# A nanobody at the C-terminal strand and helix of thioredoxin

The surface this nanobody covers on a Bacteroidota thioredoxin consists mainly of a β-hairpin, the C-terminal helix beside it and the short tail that follows. It offers a hydrophobic strip between strand and helix, exposed backbone along the strand, and a rim of polar and charged side chains.

Target sequence: MLKNLSKSDFESTLHENDVVLVDFYADWCGPCKALHPSLEKLATDFDGKAVISKVNVDHEPELSADYEIRSIPALLYFKNGKLAGKQVGLQSKAAIANSLDELISQN

Starting nanobody: QVQLQESGGGLVQAGGSLRLSCAVSGIALSKLPMYWYRQAPGKQRELVAIIFGSFGPTYADSAKGRFTISRDNTKNTVYLQMDNLKPEDTAVYYCNAGYGRVDYWGQGTQVTVSS

Modelled complex:
């Protein structure tokens, strides 16, 4: 099960882990629900290589505003604490894995 | 060893265009996320755009539809094309890259948009 991040642990999670994927979602969002099984599998596949977490936009409006989240699901990719890329809408497990692999291979 | 050098800033009337360049030395451009940031007087530095790998460019809301980030890997140079400029775009623009856990910054280039 993916960990929900809040404002209080968001920055430490980004800076303590080399590669972090954050899924911005809401409970009412059908495509977000469709994405979650893929993210659960990826969290297992990338254990020790990337951290996959989620943010509920209804619970974390400040985080959502800080990253200018205008549509969900939004996948934000972080490398060494900095935003490196963003994908909006439903993405395949393979596409997300390829993006994670690209970040992991960057120094 | 890694160096970033911005150029292309200046004074332009509202509605005008500028193209900023960031020459990168000491590392291959194709292997890094590259960033443009800006800082207006009295404000915090803010992200403008990102270009990295197979990801599409990422833009701040303030830049969408008006600015285009691009790169030329053969010249090891990142660009920011800025169109339909507004007085609120007045800022020092910085090129930035992270390699390992080290942030590299250019000296910045001033963009001033007159009303």

All structures and outcomes here are computed, and none has been confirmed by experiment. Numbering runs sequentially along each chain, with no antibody scheme. Every change is in the binder, and each mutant is built from and compared with the best design so far, the incumbent.

## CDR2 and its neighbours along the hairpin

If p.Phe55Leu/p.Tyr99Leu is engineered into this binder, the target is predicted to find it a tighter partner. In CDR2, Phe55 lies against target Tyr77, Gly85, Ser99 and Leu103. The smaller leucine keeps Tyr77 and Ser99 and meets target Gln87, adding a backbone hydrogen bond, while binder Ser54 gains bonds to target Asn98 and Ser99. In CDR3, Leu99 loses the tyrosine's hydrogen bond to target Asn107. Better seating of CDR2 may explain the gain, though the changes are not separated here. Both are carried forward.

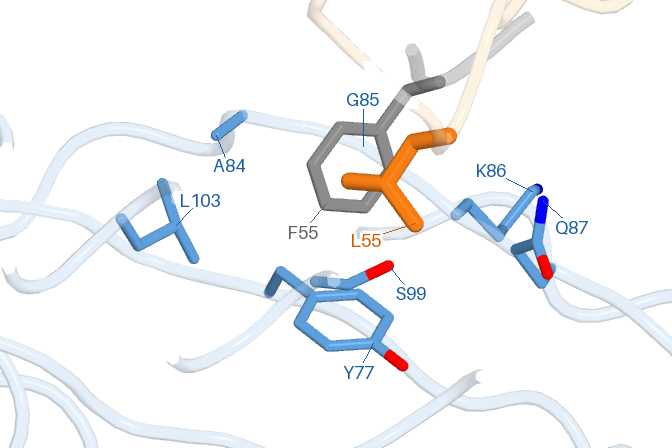
The p.Phe55Leu change near target Tyr77, Gln87 and Ser99, with the old side chain gray, the new one orange and target residues blue. The close-ups each come from a single predicted structure, whose polar contacts are dashed; some don't hold up in repeat predictions, and the text doesn't count them.

Consider p.Ile50Ala/p.Gly100Ser, which greatly worsens predicted binding. Binder Ile50 covers target Leu83 and Ala84, whereas Gly100 in CDR3 only grazes target Asn80. The mutant cannot be placed reliably. Alanine may leave a hydrophobic gap, or serine may restrict a loop that needs glycine's flexibility.

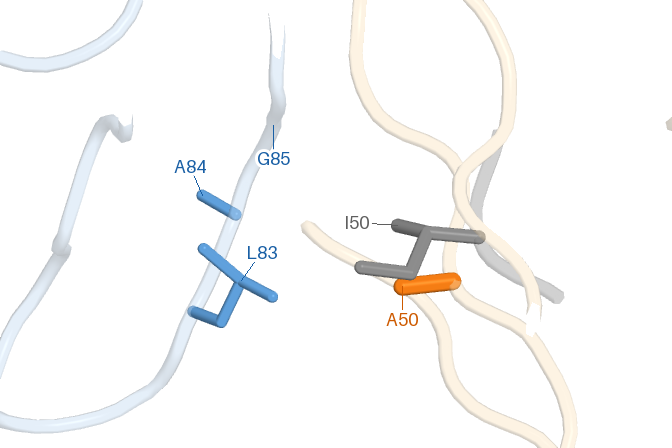
The p.Ile50Ala change beside target Leu83, Ala84 and Gly85.

My reading of the prediction is that p.Thr58Ile weakens binding severely. In CDR2, Thr58 hydrogen-bonds to the backbone of target Lys86. Isoleucine trades that bond for packing against target Leu83, Gly85 and Lys86, while binder Ile50 loses target Ala84 and binder Ser54 loses its bonds to target Asn98 and Ser99. The exposed backbone seems better served by a hydroxyl than by extra hydrocarbon.

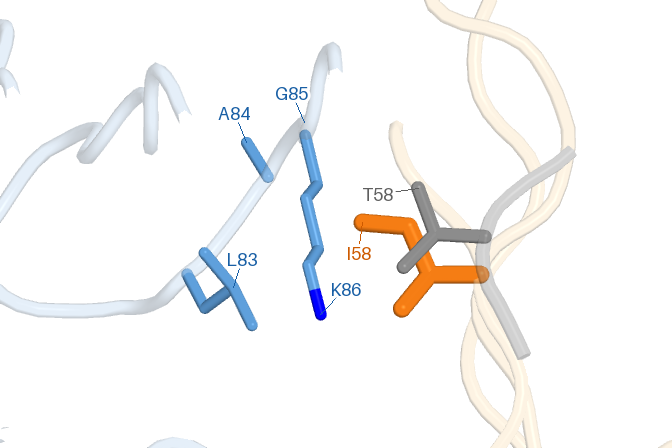
The p.Thr58Ile change along target Leu83 to Lys86.

Once p.Tyr35Trp/p.Leu55His is made, the modelled interaction is badly undermined. In CDR1, Trp35 retains the tyrosine's contact with target Lys82 and its bond to the Leu83 backbone, and also reaches Ala84. Binder His55 hydrogen-bonds to target Ser99, but the backbone bond to target Gln87 goes, as does binder Ser54's bond to Ser99. Either the added bulk or the added polarity could be responsible.

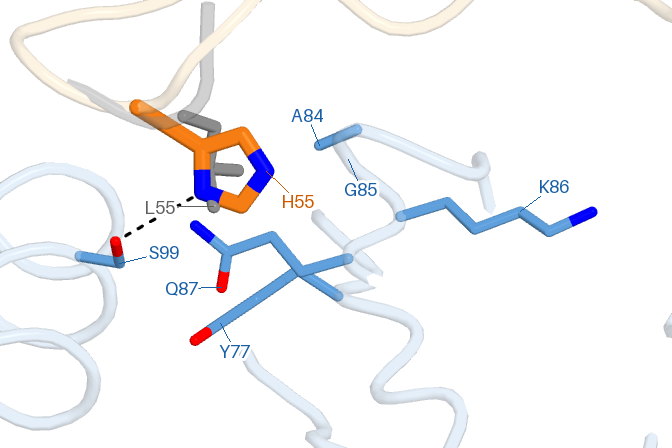
The p.Leu55His change among target Tyr77, Gly85, Gln87 and Ser99.

In the calculation, p.Ile50Arg appears to compromise binding heavily. No dependable complex emerges when a long, charged side chain replaces the isoleucine over target Leu83 and Ala84. I infer that this nonpolar patch has neither room for arginine nor a partner for its charge.

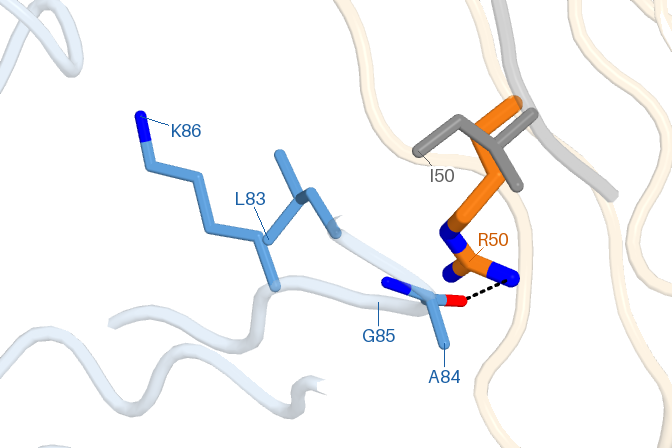
The p.Ile50Arg change beside target Leu83 to Lys86.

## The helix face and the adjoining strand

If p.Phe52His is introduced, the target is expected to find the binder a looser partner. Phe52 in CDR2 rests on target Glu102, Leu103 and Gln106 at the end of the helix. Histidine keeps the latter pair and hydrogen-bonds to Gln106, but loses Glu102. The new bond apparently does not repay the loss of a larger, more hydrophobic ring.

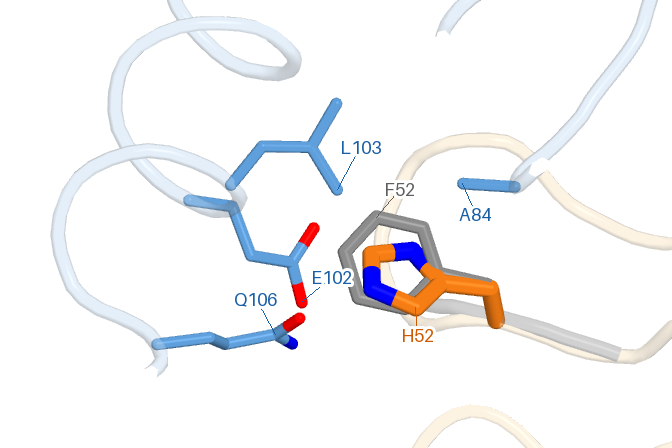
The p.Phe52His change against target Glu102, Leu103 and Gln106.

Take p.Tyr35Met/p.Asp103Thr, which makes computed binding far worse. Both original residues engage target Lys82, binder Tyr35 by packing and Asp103 in CDR3 through a salt bridge. The changes remove that charge pairing and the hydroxyl available to the target's Leu83 backbone. With the mutant's placement uncertain, neither loss can be singled out.

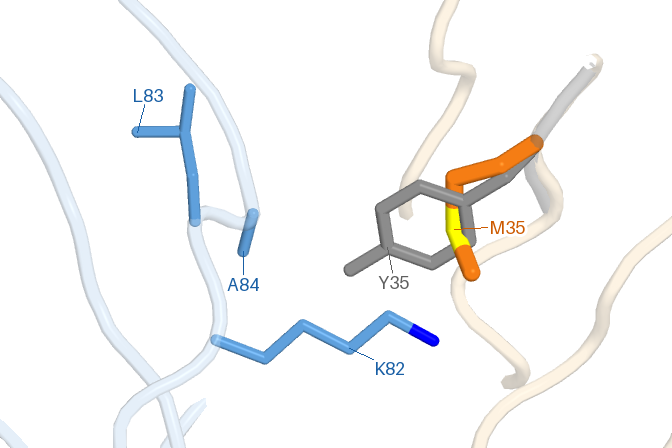
The p.Tyr35Met change, laid onto the earlier design's pose, near target Lys82, Leu83 and Ala84.

My expectation from the model is that p.Leu55Gln weakens binding. Like leucine, glutamine contacts target Tyr77, Gln87 and Ser99, and it hydrogen-bonds to the last two. A backbone bond to Gln87 now comes from binder Gly56, while binder Ser54 loses its bond to Ser99. Stripping water from an amide here probably costs more than its bonds return.

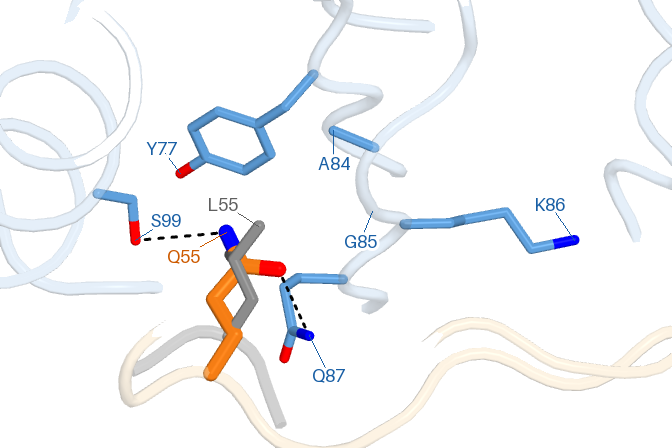
The p.Leu55Gln change among target Tyr77, Gln87 and Ser99.

Once p.Leu32Ala/p.Thr58Ile is made, the predicted interaction is undermined. Leu32 in CDR1 only brushes target Gln106, and alanine makes no lasting contact. Binder Ile58 again exchanges the bond to the target's Lys86 backbone for packing along the strand, and binder Ile50 again loses target Ala84. The setback is milder than with p.Thr58Ile alone, for reasons the contacts leave unclear.

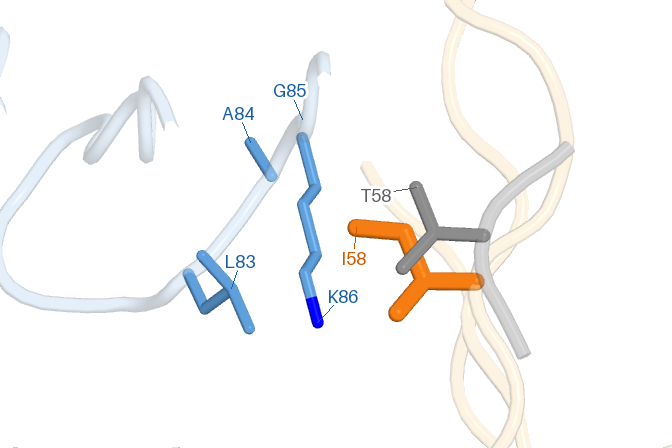
The p.Thr58Ile change beside target Leu83, Gly85 and Lys86.

As modelled, p.Tyr35Glu/p.Leu55Gln appears to compromise binding severely. The mutant finds no convincing position on the target. Glutamine at binder position 55 is already unfavourable alone, and glutamate probably adds to the harm: although target Lys82 is near, a carboxylate may sit poorly beside the Leu83 backbone that the tyrosine engages.

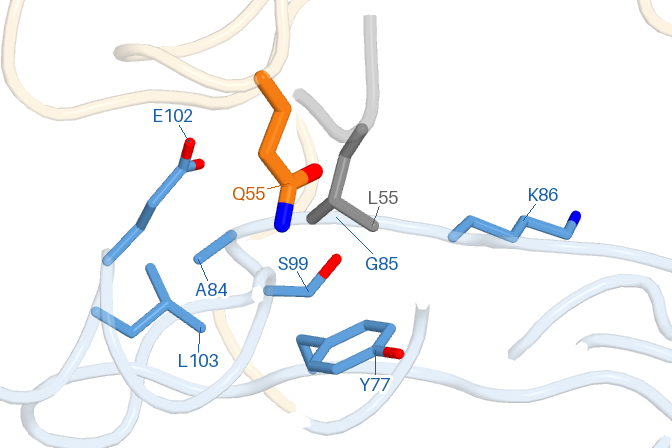
The p.Leu55Gln change near target Tyr77, Gly85, Ser99 and Leu103.

## CDR1 at the hairpin turn

If p.Pro33Ile is built in, the target is predicted to find the binder a tighter partner. Binder Pro33 scarcely reaches target Gln106, whereas isoleucine lies against Lys79, Ala84 and Gln106, spanning hairpin and tail. CDR3 also engages: its Gly98 and Gly100 make backbone bonds to target Gln106 and Asn80 respectively, and its Leu99 meets target Asn107. The branched side chain seems to fill unused space. This mutant becomes the incumbent.

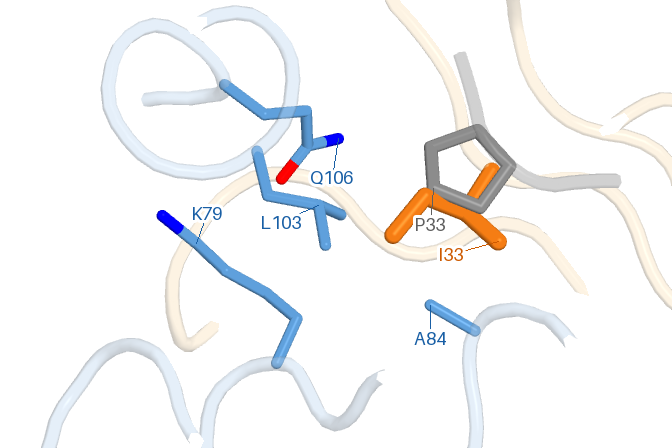
The p.Pro33Ile change among target Lys79, Ala84 and Gln106.

Consider p.Ile33Asp/p.Asn96Lys, which sharply worsens predicted binding. No trustworthy arrangement results. Aspartate puts a charge where binder Ile33 covers target Ala84, and lysine replaces a CDR3 hydrogen bond to target Lys82 with likely repulsion. Either could be enough.

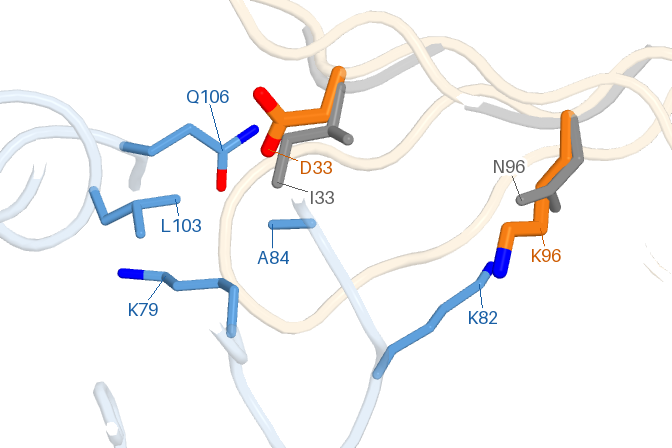
The p.Ile33Asp/p.Asn96Lys changes, laid onto the earlier design's pose, near target Lys79, Lys82 and Ala84.

My reading is that p.Tyr35Val leaves computed binding about unchanged. Valine gives up the bond to the target's Leu83 backbone and most of the contact with Lys82. Binder Ile33 picks up that lysine, though it and binder Phe52 lose target Gln106. The tyrosine thus looks dispensable here, perhaps because Ile33 compensates. The incumbent keeps Tyr35.

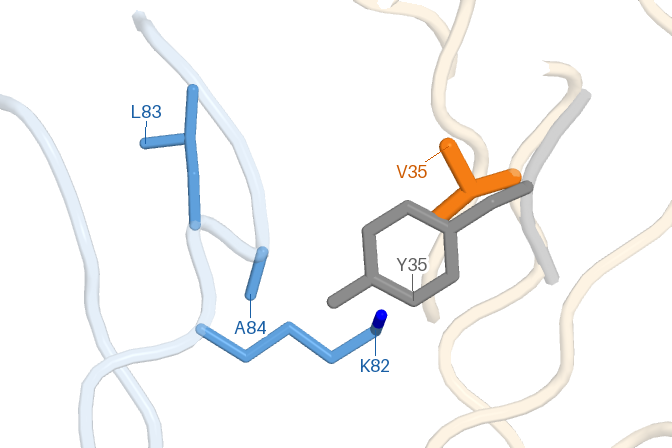
The p.Tyr35Val change beside target Lys82, Leu83 and Ala84.

## The strand–helix groove and the tail

Once p.Ile33Val/p.Leu55Phe is made, the modelled interaction is weakened. The shorter Val33 holds target Ala84 but loses Lys79 and Gln106. Binder Phe55 spreads onto target Gly85, Glu102 and Leu103 but leaves Gln87, and binder Ser54 loses its bonds to target Asn98 and Ser99. Each change undoes contacts gained earlier, so both may contribute.

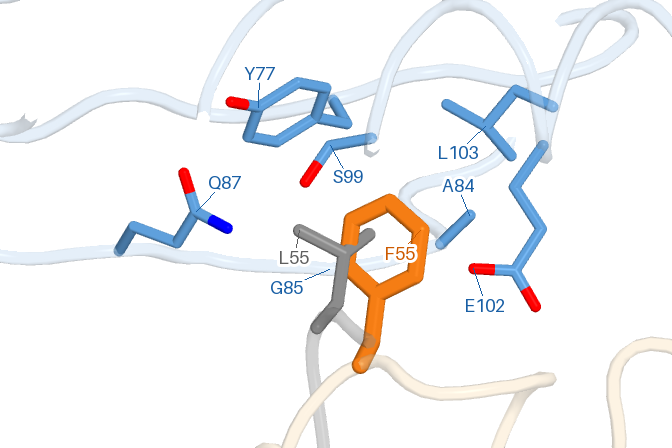
The p.Leu55Phe change among target Tyr77, Gln87, Ser99 and Leu103.

By the prediction, p.Leu55Ile/p.Asp103Gly appears neutral. Binder Ile55 keeps target Tyr77, Gln87 and Ser99 and adds Gly85 and Leu103, though without the backbone bond to Gln87. Glycine abolishes the salt bridge to target Lys82. Either that bridge is worth little or the extra packing offsets its loss, and neither change is kept.

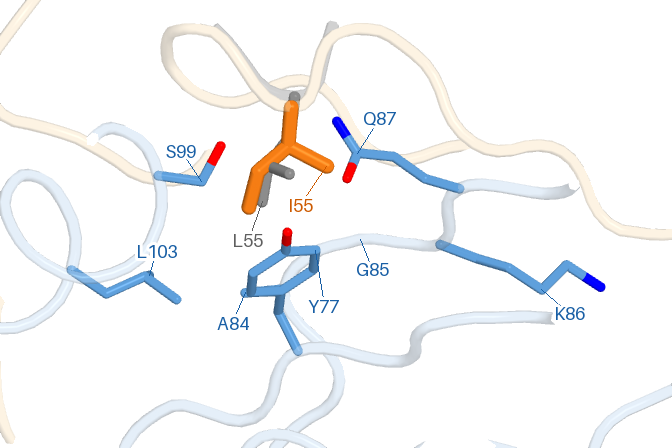
The p.Leu55Ile change among target Tyr77, Gly85, Gln87, Ser99 and Leu103.

If p.Gly53His/p.Leu55Tyr is engineered in, the target is expected to find a far looser partner. Binder His53, like the glycine, only skims target Glu102. Binder Tyr55 retains target Ser99 but loses Tyr77 and Gln87, and binder Phe52, Ser54 and Leu99 also shed contacts. Tyrosine may be too large for the groove, or histidine may distort the CDR2 turn.

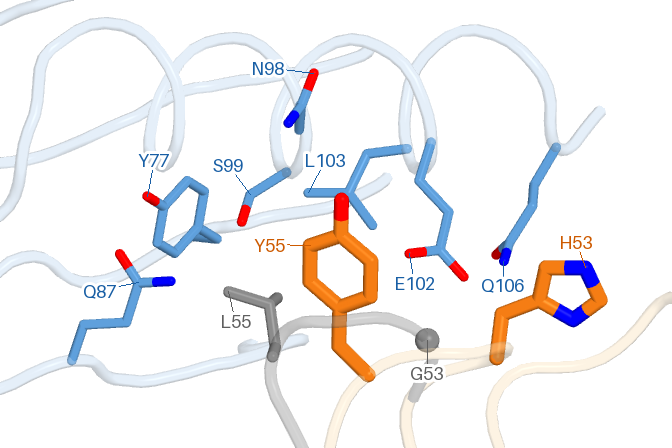
The p.Gly53His/p.Leu55Tyr changes near target Tyr77, Gln87, Ser99 and Glu102.

Consider p.Leu99Tyr, which tends to leave predicted binding alone. Either side chain rests against target Asn107 at the chain's end, and the incumbent keeps leucine. This indifference suggests that p.Phe55Leu supplied the first mutant's gain, although the comparison now includes binder Ile33.

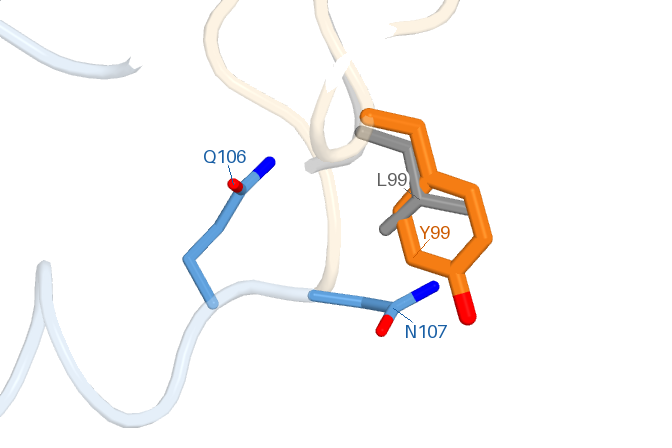
The p.Leu99Tyr change beside target Gln106 and Asn107.

## The whole interface

The best design overall is p.Pro33Ile/p.Phe55Leu/p.Tyr99Leu. Its interface is modelled with confidence, and it is predicted to bind far better than the starting nanobody.

Final sequence: QVQLQESGGGLVQAGGSLRLSCAVSGIALSKLIMYWYRQAPGKQRELVAIIFGSLGPTYADSAKGRFTISRDNTKNTVYLQMDNLKPEDTAVYYCNAGLGRVDYWGQGTQVTVSS

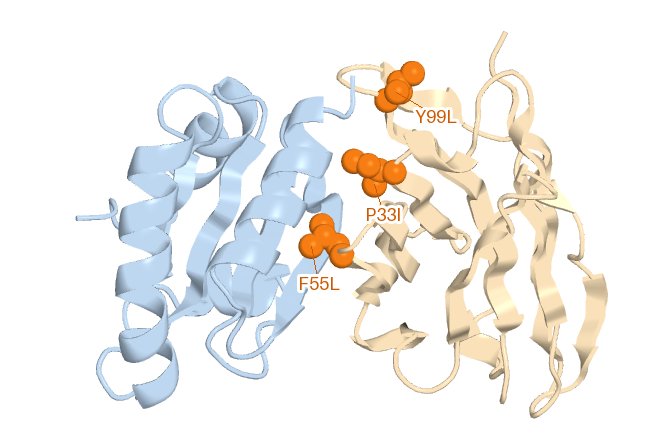
The final complex, with the target pale blue, the binder pale orange and the side chains that differ from the start as orange spheres.

The predictions favor well-fitted hydrophobic side chains at the centre of this site. Binder position 33 does best with isoleucine reaching target Lys79, Ala84 and Gln106. Binder Ile50 suits target Leu83 and Ala84, and binder Phe52 suits the end of the helix. Position 55 prefers leucine, or possibly isoleucine, beside target Tyr77 and Gln87.

Around that core, they favor small hydroxyl side chains: binder Thr58 for the target's Lys86 backbone and, judging from contacts alone, binder Ser54 for the helix. There is some freedom elsewhere in the binder, since with Ile33 present position 35 accepts valine and position 99 accepts tyrosine.

They argue against arginine at 50, isoleucine at 58 and polar replacements at 52 or 55. On the weaker evidence of paired changes, they also discourage aromatic rings at 55 and new charges at 33, 35 or 96. An added contact or hydrogen bond is no assurance of better predicted binding, especially when its neighbours lose theirs.